Interface variants of a minibinder against a bacterial VOC family protein

The starting design was an 81-residue minibinder that rested its strands and loops against a bacterial VOC family protein.

Target sequence: MGLKDGKVGAAIAVTDIDRAVEFYEGKLGLHSNGDDPDGGRTYPCGGGTTLHVFPSPLARASGATAAGWTVEDVERTVDELIANGATCEQYSEGPFATDEKGLARMGSYVGAWIKDPDGNVLAIGNG

Starting design: GRIRRFAIPVGRSPSGPKALVVEVDDEGRVVRYEAVAHPPVSKEEAERFRRKYAGLEDELKTLEDAERYARENGLELVELN

The binder's strands laid small nonpolar side chains against target Pro95, Phe96 and Met106. Its loops brought Pro17, His38 and Pro39 to an aromatic patch formed by target Tyr91, Phe96, Tyr109 and Trp113, while binder Arg12 and Glu76 hydrogen-bonded to target Ser108. All structures and binding effects described here were computed rather than measured. Each round mutated the best design so far, and only improvements were carried forward.

The first round changed binder Pro9 to Met and Gly11 to Asn, a pair predicted to enhance affinity. Pro9 had touched only target Met106, whereas the longer Met9 also reached Phe96 and Tyr109. Position 11 made no lasting contact in either form. Both mutations were kept, although neither could be credited alone.

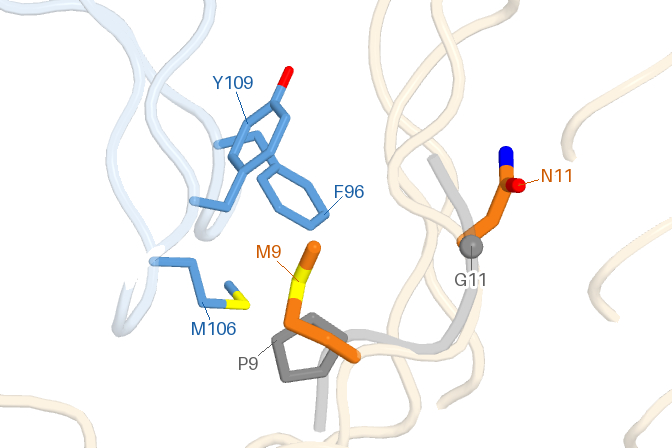
Pro9 to Met and Gly11 to Asn, with old side chains gray, new ones orange, and target Phe96, Met106 and Tyr109 blue. In every panel, a dashed line is a polar contact in that particular model; the discussion ignores those that don't recur across predictions.

With Met9 to Val introduced, predicted affinity held about steady. Valine, which suits a strand, kept only the contact with target Met106, suggesting that methionine's reach to Phe96 and Tyr109 was dispensable. Met9 stayed.

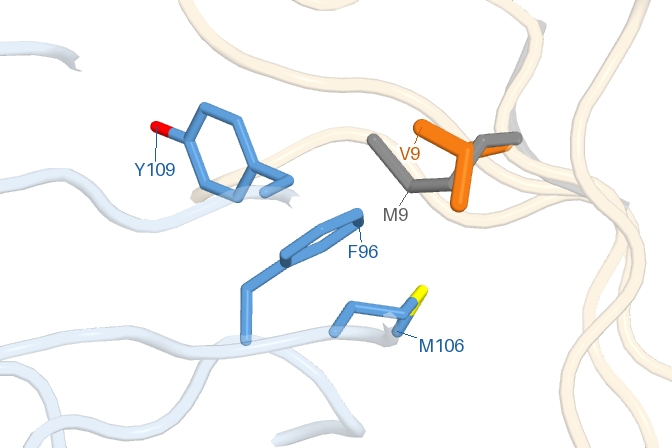
Met9 to Val, beside target Phe96, Met106 and Tyr109.

The Arg12 to Gly form was predicted to bind worse than the best design so far. From its loop, arginine had lain against target Tyr109 and hydrogen-bonded to Ser108, Asn126 and the Gly127 backbone. Glycine only grazed this site, and the lost bonds probably explained the decline.

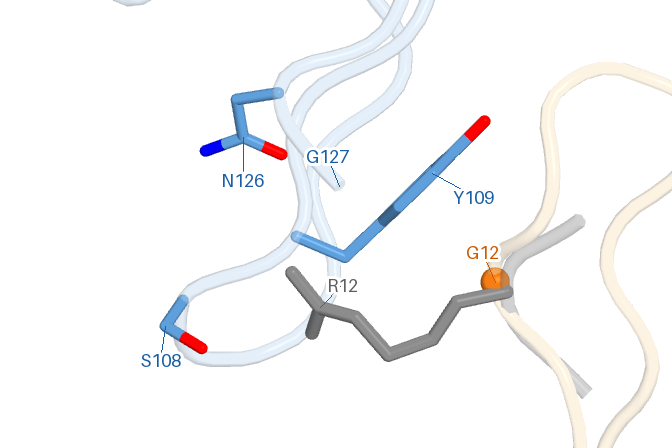
Arg12 to Gly, beside target Ser108, Tyr109, Asn126 and Gly127.

Given Lys18 to Trp and His38 to Tyr, the next variant was expected to fall far short in binding. Trp18 lost lysine's faint contact with target Phe96. Tyr38 reached target Trp113 but gave up histidine's hydrogen bond to the Glu93 backbone, and binder Pro40 left target Val121. The larger ring may have displaced the loop, though either mutation could have been responsible.

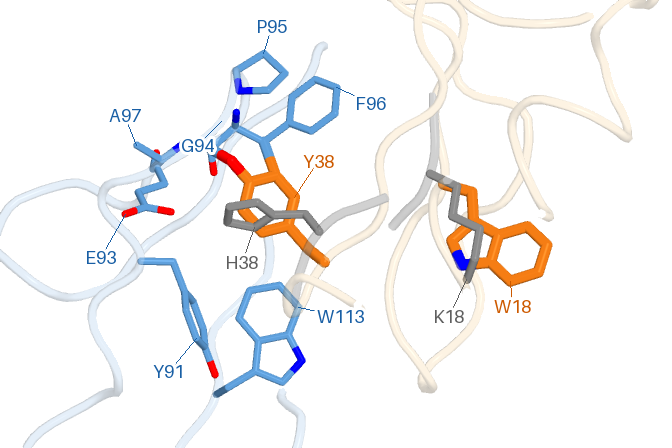
Lys18 to Trp and His38 to Tyr, with target residues including Tyr91, Glu93, Phe96 and Trp113.

The His38 to Gly variant was predicted to gain affinity. Glycine barely met target Phe96, giving up histidine's packing on Tyr91 and its bonds to the Glu93 and Phe96 backbones. However, binder Pro39 now lay against target Trp113 and hydrogen-bonded to it through its own backbone. Removing the side chain apparently let the loop settle better, and Gly38 was carried forward.

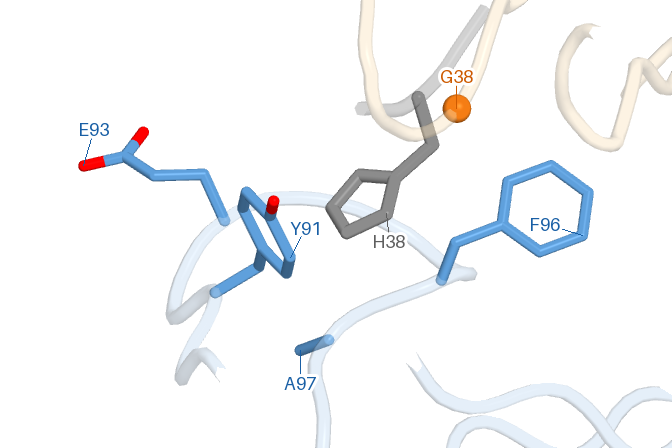
His38 to Gly, beside target Tyr91, Glu93, Phe96 and Ala97.

For Met9 to Trp, the computed verdict was impaired binding. Tryptophan met the same target residues as methionine, but binder Ala7 lost target Met106, Ala19 lost target Phe96, and Arg12 lost its bond to target Ser108. Despite some new packing elsewhere, its bulk seemed to unseat its neighbours.

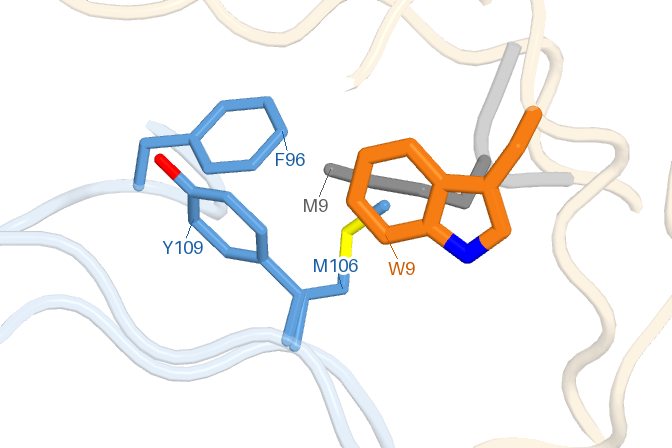
Met9 to Trp, beside target Phe96, Met106 and Tyr109.

Lys18 to Phe, on the second strand, was classed by the prediction as affinity-reducing. Both side chains merely brushed target Phe96, so the contacts did not explain the loss.

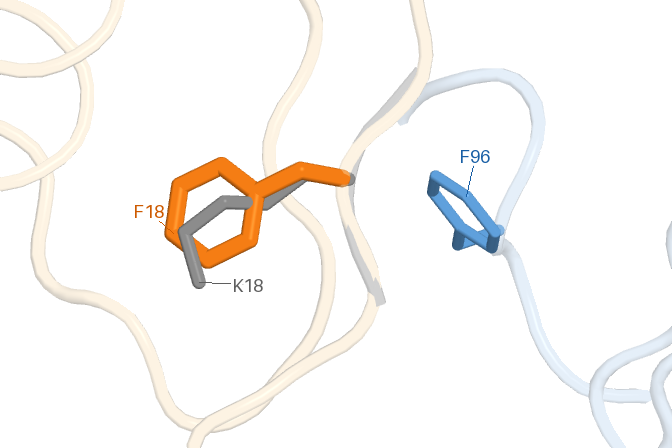
Lys18 to Phe, beside target Phe96.

With Pro40 to Trp introduced, predicted affinity fell sharply. Proline had rested on target Ala64 and Val121, whereas tryptophan lay on Tyr91 and Trp113. Binder Pro39 also lost its hydrogen bond to target Trp113, suggesting that the large ring disturbed the loop's fit.

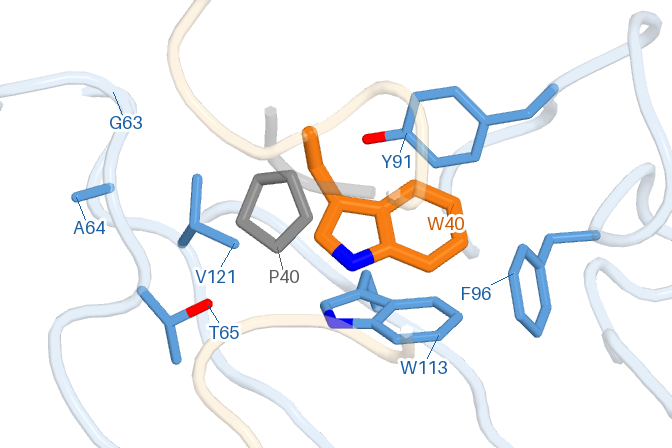
Pro40 to Trp, with target residues including Ala64, Tyr91, Trp113 and Val121.

The Glu76 to Gly form was modelled as binding worse than the best design so far. Glutamate had lain along target Gly107 and Ser108, hydrogen-bonding to the serine's side chain and backbone. Glycine made no stable contact, which probably cost this binder loop a polar anchor.

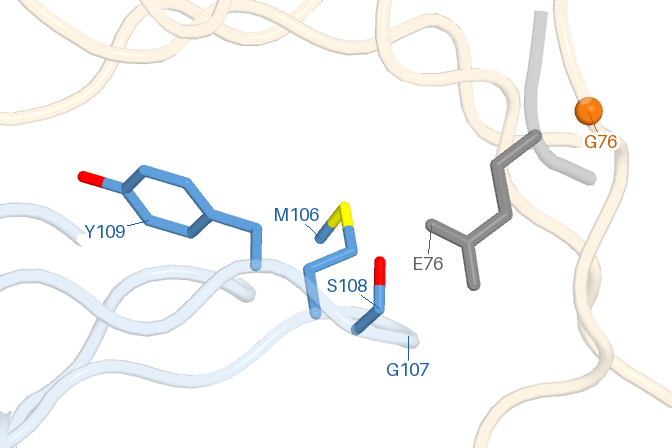
Glu76 to Gly, beside target Met106, Gly107, Ser108 and Tyr109.

Given Arg12 to Trp, binding was expected to fall well below that of the best design so far. Tryptophan still touched target Tyr109 but made none of arginine's hydrogen bonds. Aromatic packing appeared to be a poor substitute at this polar site.

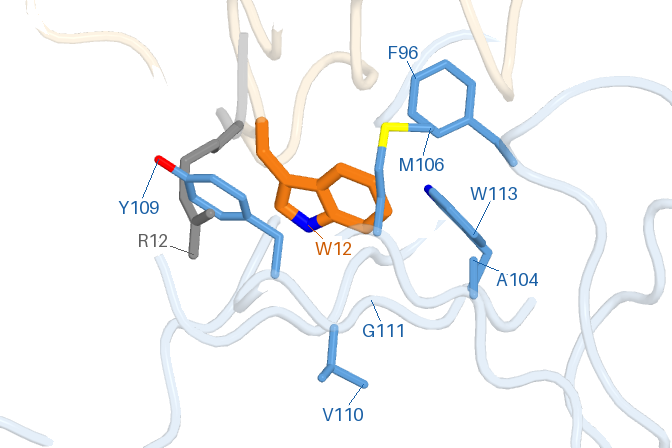
Arg12 to Trp, with target residues including Phe96, Met106, Tyr109 and Trp113.

The variant combining Pro17 to Ile with Gly38 to Leu was predicted to lose much affinity. Ile17 kept target Tyr109 but exchanged Phe96 and Trp113 for Met106, while Leu38 took up those two rings. Binder Met9 also lost target Phe96 and Tyr109. Loss of proline's rigidity and crowding at position 38 were both plausible causes, and could not be separated.

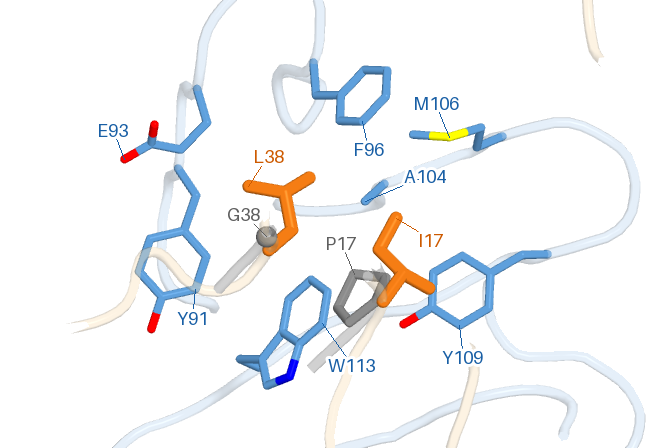
Pro17 to Ile and Gly38 to Leu, with target residues including Phe96, Met106, Tyr109 and Trp113.

For Val41 to Ala, the computed verdict was improved binding. Neither residue held a contact with the target. In the same loop, Pro39 gained target Phe96 but lost its hydrogen bond to Trp113, and binder Pro40 left target Ala64. These mixed changes did not clearly explain the gain, which may have been indirect. Ala41 was carried forward.

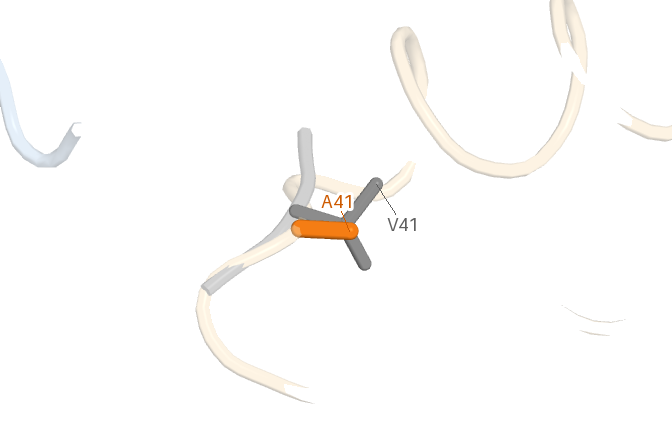
Val41 to Ala, with no target residue near enough to draw.

Arg12 to Thr together with Glu76 to Gln was predicted to be strongly affinity-reducing. Thr12 retained target Tyr109 and the bond to the Gly127 backbone, but lost those to Ser108 and Asn126. Gln76 still bonded to the side chain of target Ser108, without glutamate's backbone bond or packing. Weakening both partners of that serine may have compounded the damage.

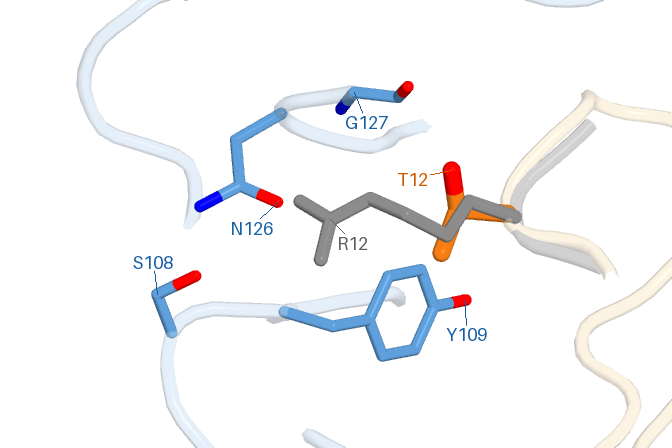
Arg12 to Thr, beside target Ser108, Tyr109, Asn126 and Gly127.

With Pro14 to Trp introduced, modelled affinity was essentially unchanged. Tryptophan preserved the loop's backbone hydrogen bond to target Thr65 and its contact with Gly68, and spread onto Trp69, Thr70, Ala123, Ile124 and Gly125. The wider footprint brought no evident benefit, and Pro14 stayed.

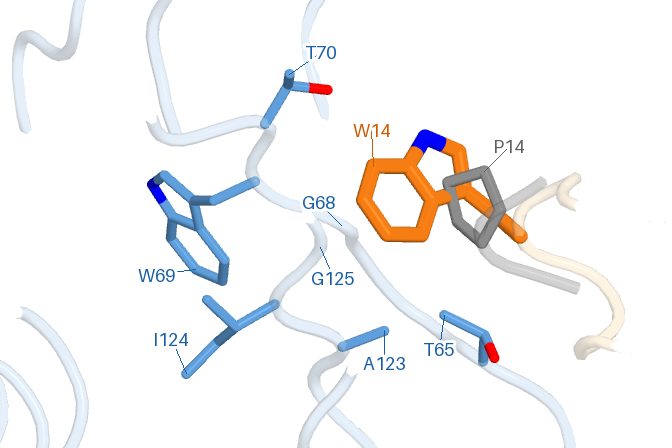
Pro14 to Trp, with target residues including Thr65, Gly68, Trp69 and Ala123.

The Pro39 to Val form was predicted to bind far worse than the best design so far. Valine kept target Tyr91 and Trp113 but lost Phe96. So large a penalty suggested that proline's ring both fitted the aromatic patch and held the loop in shape.

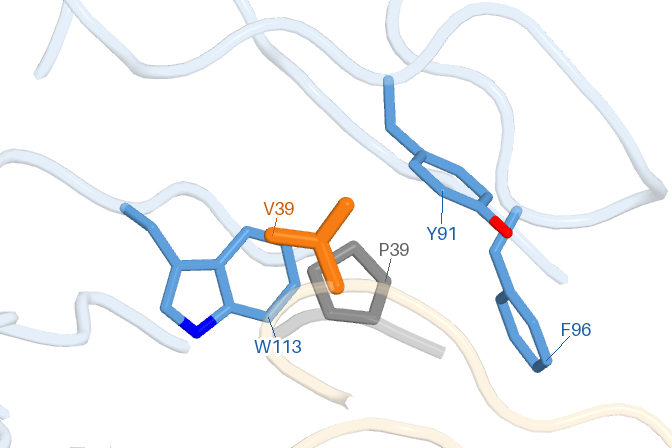
Pro39 to Val, beside target Tyr91, Phe96 and Trp113.

Given Pro40 to Ile, the variant was expected to fall short in binding. Isoleucine kept target Val121 and added Tyr91 and Trp113. As with tryptophan here, reaching those rings did not help, perhaps because the loop depended on proline's constrained backbone.

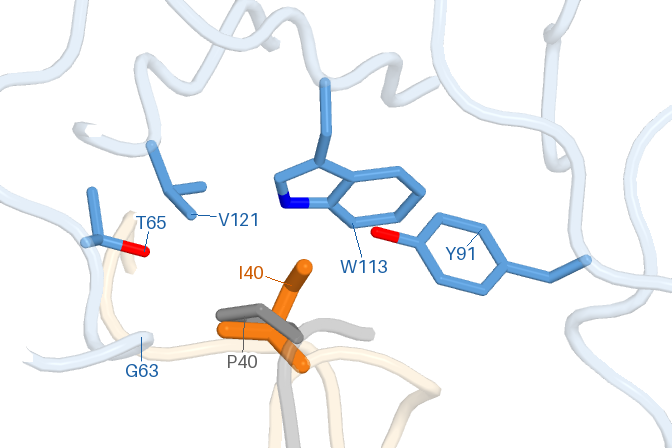
Pro40 to Ile, with target residues including Tyr91, Trp113 and Val121.

The Arg12 to His variant was predicted to lose affinity. Histidine lay against target Tyr109 and Gly127 and bonded to the latter's backbone, but seemed too short to preserve arginine's hydrogen bonds to Ser108 and Asn126.

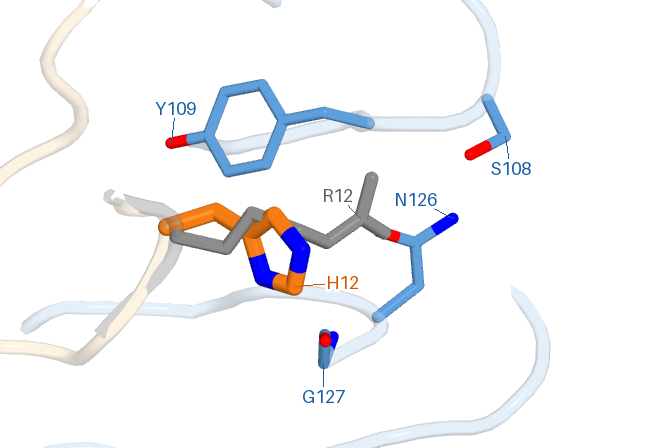
Arg12 to His, beside target Ser108, Tyr109, Asn126 and Gly127.

The best design overall carried Pro9 to Met, Gly11 to Asn, His38 to Gly and Val41 to Ala. It was predicted to bind far better than the start, with a confidently modelled interface.

Final design: GRIRRFAIMVNRSPSGPKALVVEVDDEGRVVRYEAVAGPPASKEEAERFRRKYAGLEDELKTLEDAERYARENGLELVELN

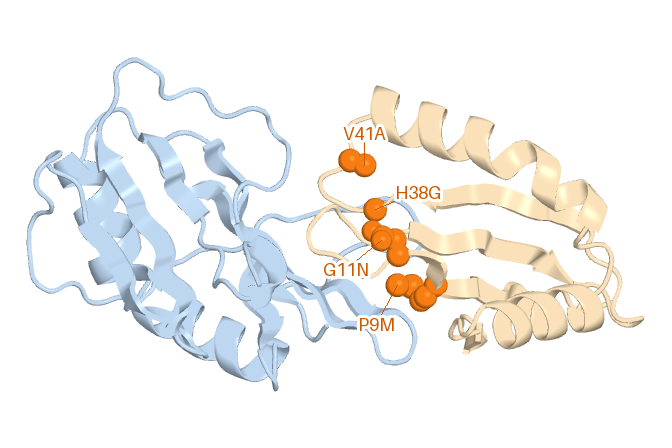
The final complex, with the target pale blue, the binder pale orange, and side chains differing from the start as orange spheres.

The predictions favored compact nonpolar residues over the target's aromatic patch, supported by polar anchors. Binder Pro17 and Pro39 covered the rings, and the loop from 38 to 41 did best as glycine, two prolines and alanine. Methionine or valine served at binder position 9, against target Met106. Around target Ser108, the preferred partners were the long hydrogen-bond donor Arg12 and the carboxylate of Glu76. Binder position 14 tolerated tryptophan, but the predictions disfavored aromatic bulk at 9, 12, 18 and 40, replacement of Pro39 or Pro40, and loss of either polar anchor. Touching more of the target was not in itself rewarded.